Shaping a nanobody to a helix and loop surface on YtxJ

The target is the bacillithiol system redox-active protein YtxJ from an Acidobacteriaceae bacterium, or possibly one domain of it, and the site poses a problem of mixed chemistry. A largely hydrophobic helical face lies beside loops that offer backbone hydrogen bonds and scattered charges, so a binder must bury the first without leaving the polar groups of the second unpaired. All structures and binding outcomes here are computed predictions, and none has been measured.

Target sequence: MFRWGRTEAQNVPELTTVQDYEALLSRDLAIVFKHSPACVGSWLAHATVSQFLKSQPETAVYLVCVRRHRDLSRHIADHTGVQHASPQVLVFRKGQVVKTASHDQITPELLASVRESV

Starting nanobody: QVQLQESGGGLVQAGDSLRLSCAASGRNSRLYMMGWFRQAPGKEREFVAASIVEILYADSVKGRFTISRNNAKNTVYLQMNSLKPEDTAVYYCVAASTQNFYGYGSGGARYYWGQGTQVTVSS

Co-folded model of the target and the binder:
């Protein structure tokens, strides 16, 4: 079970349009993960997010590729007032950002804590 | 201090296979992540594959490339099958240590890069 690099990571479904982003905001809990495919740190964070999703498959977790969907990434920053970063996690409760993390702050402990917030 | 040395690049025909290797040397580091990026002329460097807790592939190589790892040797391999001209690039090995695994902060994780190995796929 604890074999490094032997199984493929679970895919994080991608969010590609503003309309799908806005629909996501009606959820009680949703996580948006901004990812840049050119950045090593983004792929490290992806592994952390994939492990969380594997353990919590009912959680709405979506990836935004900031290179392919720059307009969506910019829209999210404008809408939330959260300064853009990648990798970055934004945690929404009923459409409100309740937690954010960027770069090395995207940890298993942070993701585990999202279910404890109001 | 980790040094990465790639090998196995070369010139091949479309449809051929190549196997890249990357050996890490240096003191006392357990490498949490080893992987591959590539850069074609005039293009940005792009992700290919990584071995971390689990394996990650770029969509463009899934089903054709296989990453594997020998942790006892601190060596990562990239088996590249069904090569296409668009796979032509310099392939870079990358590694991250288990200290400060979660990226770039003050005192954060260090990324180690190899010097690259050329893969050329002619039609």
């Amino acid at each position: 079970m604890f074999r490094w690099g032997r199984t493929e990571a679970q895919n994080v479904p991608e969010l590609t349009t503003v309309q799908d982003y806005e629909a996501l905001l009606s959820r009680d809990l949703a996580i948006v993960f901004k990812h840049s495919p050119a950045c090593v740190g983004s792929w490290l964070a992806h592994a952390t997010v994939s492990q969380f999703l594997k353990s919590q498959p009912e959680t709405a977790v979506y990836l935004v590729c900031v290179r392919r969907h720059r307009d969506l990434s910019r829209h999210i920053a404008d809408h939330t007032g959260v300064q853009h970063a990648s990798p970055q996690v934004l945690v929404f409760r009923k459409g409100q950002v309740v937690k954010t993390a960027s770069h090395d702050q995207i940890t298993p402990e942070l993701l585990a804590s999202v279910r404890e917030s109001v | 201090q980790v040094q990465l040395q790639e090998s196995g690049g070369g010139l091949v025909q479309a449809g051929d296979s190549l196997r890249l290797s990357c050996a890490a040397s240096g003191r006392n580091s357990r490498l949490y992540m080893m992987g591959w990026f590539r850069q074609a002329p005039g293009k940005e460097r792009e992700f290919v594959a990584a071995s971390i807790v689990e394996i990650l592939y770029a969509d463009s190589v899934k089903g054709r490339f296989t990453i594997s790892r020998n942790n006892a040797k601190n060596t990562v391999y990239l088996q590249m099958n069904s090569l296409k001209p668009e796979d032509t690039a310099v392939y870079y090995c990358v590694a991250a240590s288990t200290q400060n695994f979660y990226g770039y902060g003050s005192g954060g994780a260090r990324y180690y890069w190899g010097q690259g190995t050329q893969v050329t796929v002619s039609s």

Residues are numbered sequentially along each chain, without an antibody numbering scheme. At the start, the nanobody's framework and CDR loops cover the target's helical Val40, Trp43, Leu44 and Ala47, while CDR2 runs along the N-terminal loop from Trp4 to Ala9. Each candidate is built on the current lead and compared with it, and every replacement is in the binder.

1. Val53→Arg with Tyr111→Phe improves predicted affinity over the starting design. In CDR2, Arg53 keeps the backbone hydrogen bond to the target's Gly5 but packs against Trp4, where valine leaned on Gln51. Arginine's long chain and flat, charged tip are well suited to an indole ring. In CDR3, Phe111 covers the target's Val40 and Leu44 as tyrosine did, without bringing a hydroxyl to that greasy patch. Either could account for the gain, and both are carried forward.

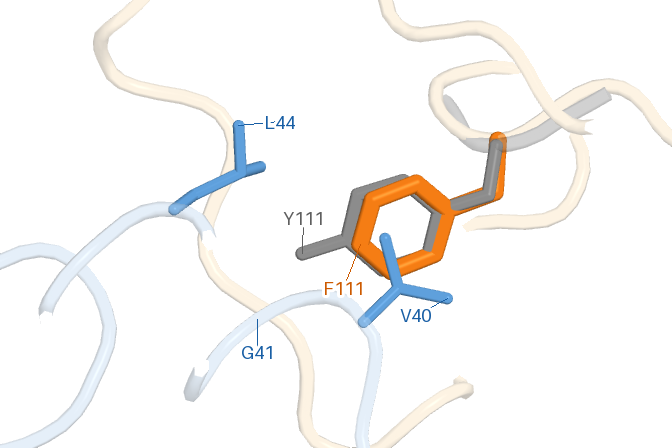
Tyr111→Phe beside the target's Val40, Gly41 and Leu44, with the old side chain in gray, the new one in orange and target residues in blue. Here and below, any dashes link polar atoms that lie close in one sampled model; only those that persist from model to model count as bonds in the text.

2. With Leu56→Phe and Ser106→Glu in place, predicted binding rises. Phe56 in CDR2 retains leucine's contacts with the target's Ala9, Trp43 and His46 and extends to Ala47, so the ring seems to fill the space between loop and helix more fully. Nearby, the binder's Ile52 gains a backbone hydrogen bond to the target's Gly5, and Ile55 adds packing on Thr7. Position 106 in CDR3 has no steady contact either way, which makes Phe56 the likelier contributor, though it is not tested alone. This becomes the current lead.

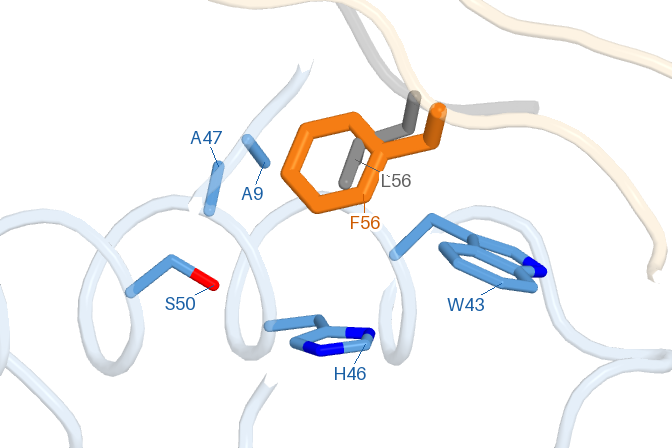
Leu56→Phe among the target's Ala9, Trp43, His46, Ala47 and Ser50.

3. For the candidate carrying Phe56→Ile and Asn100→Tyr, we would expect binding on par with the current lead. Ile56 reaches the same target residues as the ring did, and Tyr100 in CDR3 trades asparagine's glancing contact with the target's Asp104 for packing on Thr107. Meanwhile, the binder's Ile52 loses the target's Leu44, and Ile55 loses its packing on Thr7. An aromatic ring at 56 may be dispensable, although gains and losses could be cancelling. Neither replacement is kept.

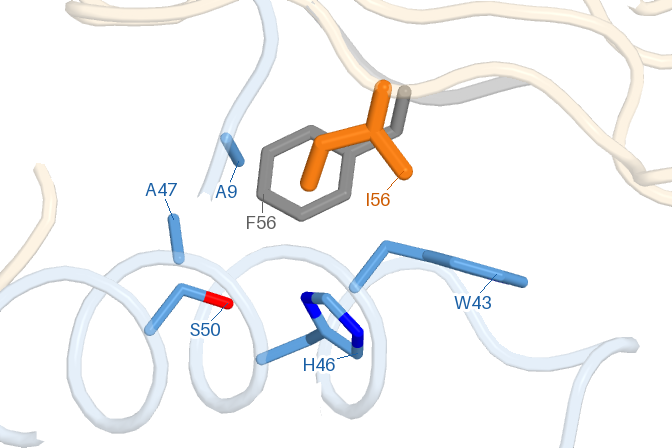
Phe56→Ile with the target's Ala9, Trp43, His46, Ala47 and Ser50.

4. The CDR3 combination Ala96→Val, Asn100→Asp, Tyr102→Trp and Phe111→Met loses a great deal of predicted affinity. The nanobody adopts a different pose, in which Val96 meets the target's Trp43 where alanine met Leu44. Met111 still reaches the target's Val40 and Leu44 but no longer Gly41, and neither Asp100 nor Trp102 finds a steady partner. Added bulk at 96 or a flexible chain at 111 might unsettle the fit against the helix, but the causes cannot be separated. The current lead stands.

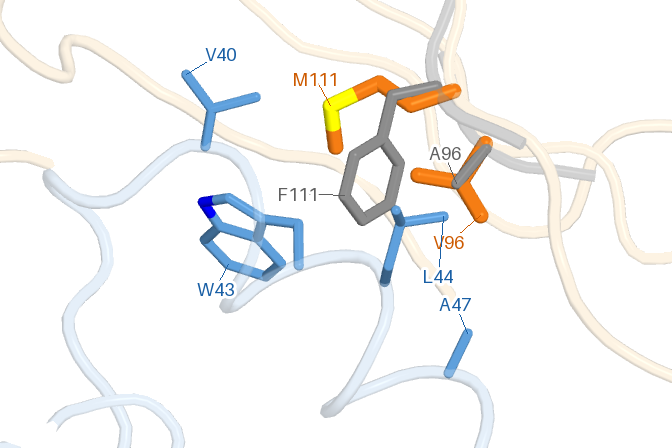
Phe111→Met and Ala96→Val near the target's Val40, Trp43, Leu44 and Ala47, with the old binder laid onto the new pose.

5. If Tyr32→Trp and Ile52→Trp are present, the binder's modelled hold loosens sharply. No reliable pose emerges, so only the old contacts can guide us. Tyr32 in CDR1 rests on the target's Trp4 and Leu44, while Ile52 in CDR2 packs on Leu44 and Ala47 and hydrogen bonds through its backbone to Gly5. Both already sit against the target, and there may simply be no room for indoles. The pair is dropped.

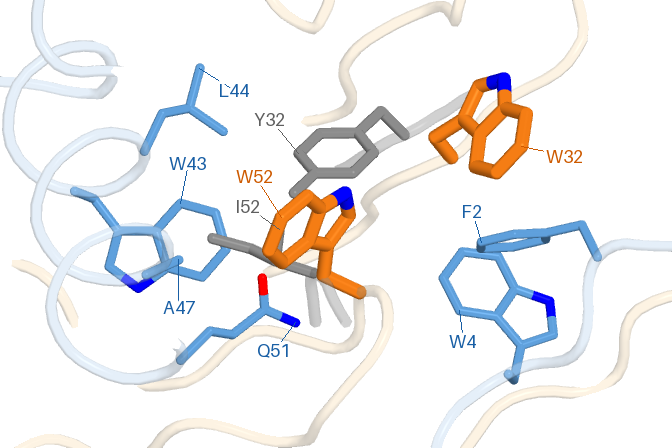
Ile52→Trp and Tyr32→Trp with the target's Phe2, Trp4, Trp43, Leu44, Ala47 and Gln51.

6. Together, Tyr32→Leu, Tyr57→Leu, Gln99→Thr and Ala109→Tyr improve predicted affinity. In CDR3, Tyr109 packs on the target's Leu44 and Asp104, where alanine had no steady contact, and the binder's Gly108 gains a backbone hydrogen bond to Asp104. Tyrosine, a ring with a polar tip, suits this boundary between hydrophobic and charged surface.

Much else recedes. Leu32 gives up the target's Trp4 and only grazes Leu44, Leu57 in CDR2 only brushes Glu8, and Thr99 loses glutamine's faint contacts. The binder's Ile52 also loses its hydrogen bond to the target's Gly5, and Phe101 leaves Asp104. The new CDR3 contacts plausibly outweigh these losses, though no replacement can be credited alone. All four enter the current lead.

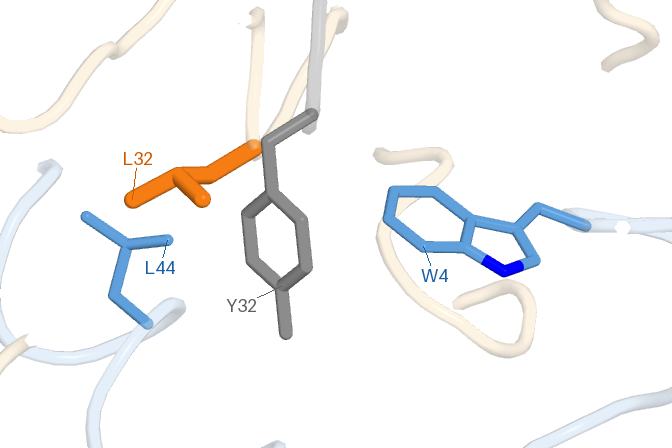
Tyr32→Leu beside the target's Trp4 and Leu44.

7. With Met33→Tyr and Ser51→Thr, predicted binding falls. Tyr33 in CDR1 packs on the target's Val40 and Leu44 just as methionine does. Thr51 in CDR2 still skims the target's Gly5 but loses serine's slight touch on Trp4. These contacts hardly explain the decline, although a rigid ring may fit the helix less comfortably than a pliable methionine. Neither is retained.

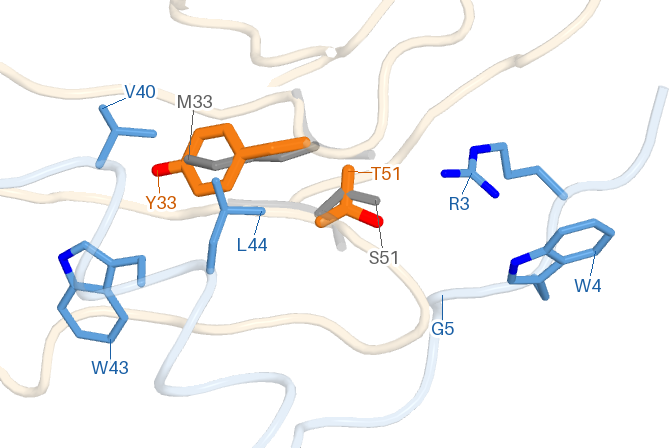
Met33→Tyr and Ser51→Thr with the target's Arg3, Trp4, Gly5, Val40, Trp43 and Leu44.

8. For Ile52→Glu with Gly107→Lys, we would expect far weaker binding than the current lead's. The complex cannot be placed with confidence. Glutamate would put a charge where Ile52 covers the target's Leu44 and Ala47, and shedding its water there should be costly. Lysine might seem a match for the target's Asp104, which the binder's Gly107 just brushes, but removing a glycine could also distort CDR3. Either may be responsible, and both are discarded.

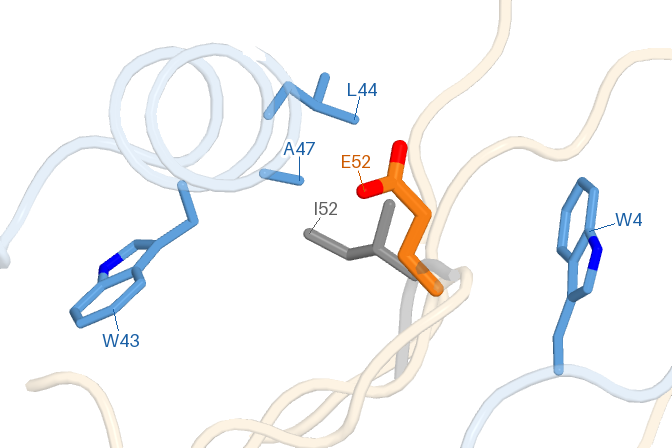
Ile52→Glu near the target's Trp4, Trp43, Leu44 and Ala47, with the variant laid onto the earlier design's pose.

9. The CDR2 candidate with Glu54→Gln and Phe56→Val loses predicted affinity. Gln54 stays on the target's Ala9, adds packing on Thr7 and hydrogen bonds to Gln51, but it forfeits the salt bridge to Lys54. Val56 keeps only the target's Trp43, leaving Ala9, His46 and Ala47. Since leucine, isoleucine and phenylalanine all span more of this surface, valine is probably too short, though the lost charge may matter as well. The current lead is unchanged.

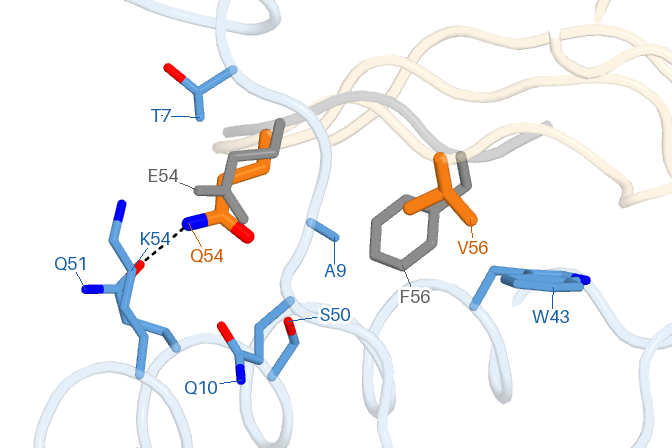
Glu54→Gln and Phe56→Val with the target's Thr7, Ala9, Gln10, Trp43, Ser50, Gln51 and Lys54.

10. Given Tyr104→Trp and Phe111→Leu in CDR3, the binder's hold is predicted to loosen. Trp104 reaches the target's Leu44 and Pro108, where tyrosine had no steady partner, and Leu111 packs on Val40 as phenylalanine does. The contacts alone would not suggest a loss. Leucine may cover the target's Val40 less well than a ring, or the indole may strain the loop. Neither goes forward.

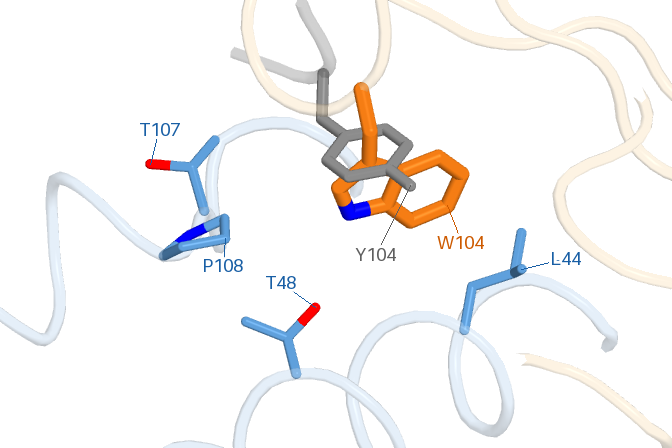
Tyr104→Trp beside the target's Leu44, Thr48, Thr107 and Pro108.

11. Combining Met33→Gly and Glu54→Asn greatly weakens predicted affinity. There is no dependable pose to inspect. Glycine removes the side chain that covers the target's Val40 and Leu44, presumably leaving a hollow, and the shorter, neutral asparagine cannot form glutamate's salt bridge to the target's Lys54. Both neutral replacements at binder position 54 thus accompany losses, but neither is seen in isolation. We keep the current lead.

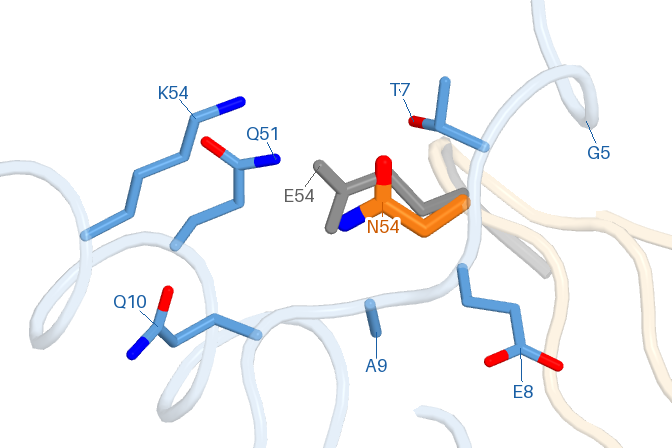
Glu54→Asn with the target's Gly5, Thr7, Glu8, Ala9, Gln10, Gln51 and Lys54, the variant laid onto the earlier design's pose.

12. With Leu31→Phe and Tyr104→Arg in place, predicted binding stays about level. Neither position 31 in CDR1 nor 104 in CDR3 makes a steady target contact before or after, which probably explains why even a new charge is tolerated. The replacements are not adopted.

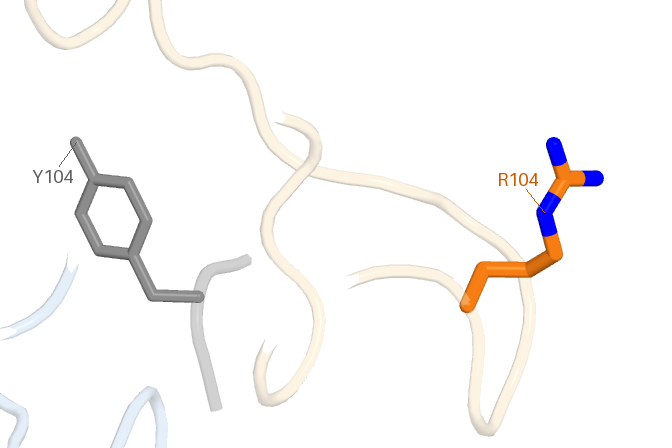
Tyr104→Arg, with the old binder laid onto the new pose and no target residue close enough to be drawn.

13. For Ile52→Val, Arg53→Lys, Leu57→Ile and Gly108→Asp together, we would expect weaker binding than the current lead's. In CDR2, Val52 holds the target's Ala47 but no longer reaches Leu44, Lys53 merely grazes Trp4, Gly5 and Gln51, and Ile57 loses the faint touch on Glu8. In CDR3, Asp108 loses the backbone hydrogen bond to the target's Asp104 and brings like charges close. The binder's Met33 gains the target's Trp43 and Phe111 gains Gly41, but apparently these do not compensate. The set is dropped.

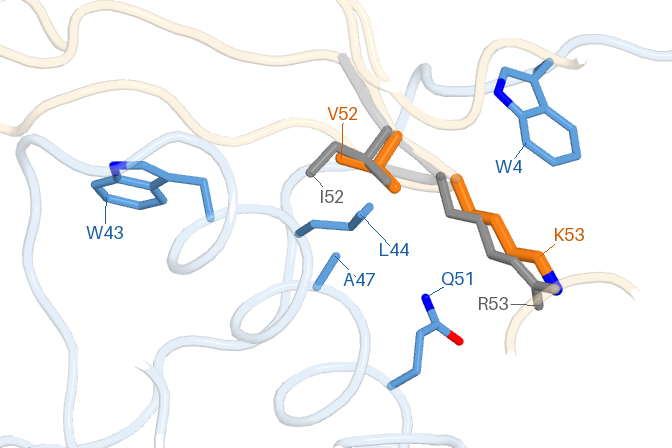
Ile52→Val and Arg53→Lys with the target's Trp4, Trp43, Leu44, Ala47 and Gln51.

14. The CDR2 candidate bearing Ser51→Tyr and Ile55→His loses predicted affinity. Tyr51 packs on the target's Trp4 and Gly5, which serine only skims, and hydrogen bonds to the Gly5 backbone. His55 preserves the backbone pairing with the target's Thr7 and Ala9 and the packing on Thr7 and Glu8, adds a hydrogen bond to the Thr7 backbone, and leaves Gly5. The binder's Lys62 even gains a salt bridge to the target's Glu8. The richer contacts do not explain the loss, though new polar bonds may fail to repay the cost of displacing water. The current lead remains.

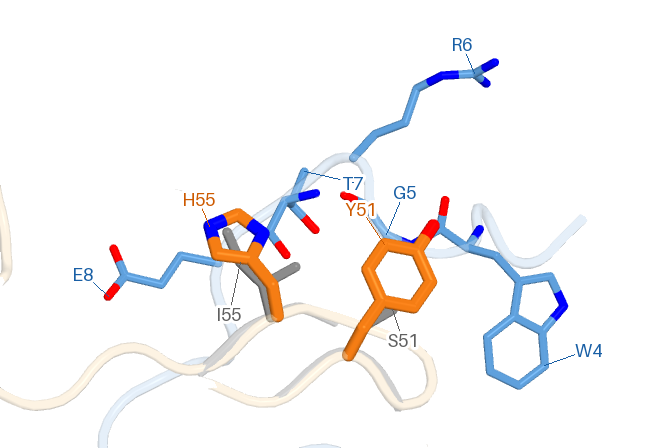
Ile55→His and Ser51→Tyr along the target's Trp4, Gly5, Arg6, Thr7 and Glu8.

15. Once Ile55→Glu and Tyr104→Phe are introduced, the modelled hold loosens. The pose shifts, and Glu55 keeps the backbone pairing with the target's Thr7 and Ala9 but loses isoleucine's packing on Gly5, Thr7 and Glu8. Its charge may also be unwelcome beside Glu8. Phe104, like the tyrosine, has no steady contact, so position 55 is the likelier cause. Taken with the histidine result, this suggests that the target's loop prefers a nonpolar side chain here. Neither replacement is kept.

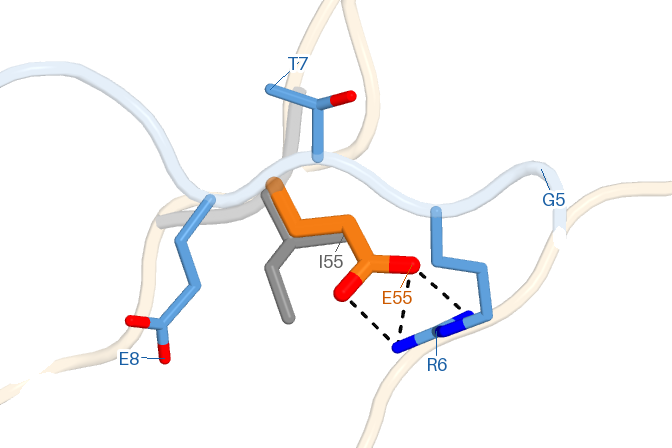
Ile55→Glu along the target's Gly5, Arg6, Thr7 and Glu8.

The best design overall is candidate 6, which carries Tyr32→Leu, Val53→Arg, Leu56→Phe, Tyr57→Leu, Gln99→Thr, Ser106→Glu, Ala109→Tyr and Tyr111→Phe. It is predicted to bind far better than the starting nanobody, and its interface is modelled with confidence.

Final sequence: QVQLQESGGGLVQAGDSLRLSCAASGRNSRLLMMGWFRQAPGKEREFVAASIREIFLADSVKGRFTISRNNAKNTVYLQMNSLKPEDTAVYYCVAASTTNFYGYGEGGYRFYWGQGTQVTVSS

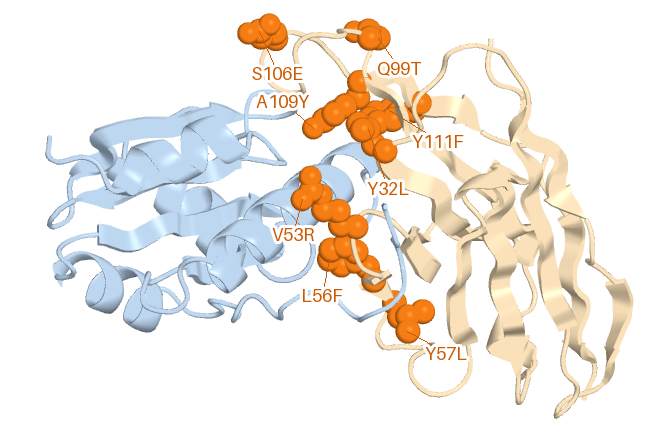
The whole final complex, with the target in pale blue, the binder in pale orange and the side chains that differ from the start as orange spheres.

For this target, the predictions favor closely fitted hydrophobic cover on the helix. The binder's Met33, Phe37, Val94, Phe111 and Trp113 gather around the target's Val40, and Phe47 rests on Trp43. The binder's Ile52 spans the target's Leu44 and Ala47, and position 56 suits phenylalanine, or perhaps isoleucine, large enough to bridge from Ala9 to the helix.

Along the target's N-terminal loop, they favor backbone pairing and nonpolar packing from the binder's Ile55, with Arg53 against the target's Trp4. At the margins, they favor the binder's Glu54 and Glu44 opposite the target's Lys54 and Arg67, respectively. In CDR3, Tyr109 lies across the target's Leu44 and Asp104, while the backbones of Gly105 and Gly108 bond to the target's Gln105 and Asp104.

With the caveat that replacements always come in groups, the predictions argue against bulk, charge or shortening at binder position 52, polar side chains at 55, small ones at 33 or 56, loss of the charge at 54 or the ring at 111, and charged replacements for Gly107 and Gly108. Additional contacts alone do not reliably improve predicted binding.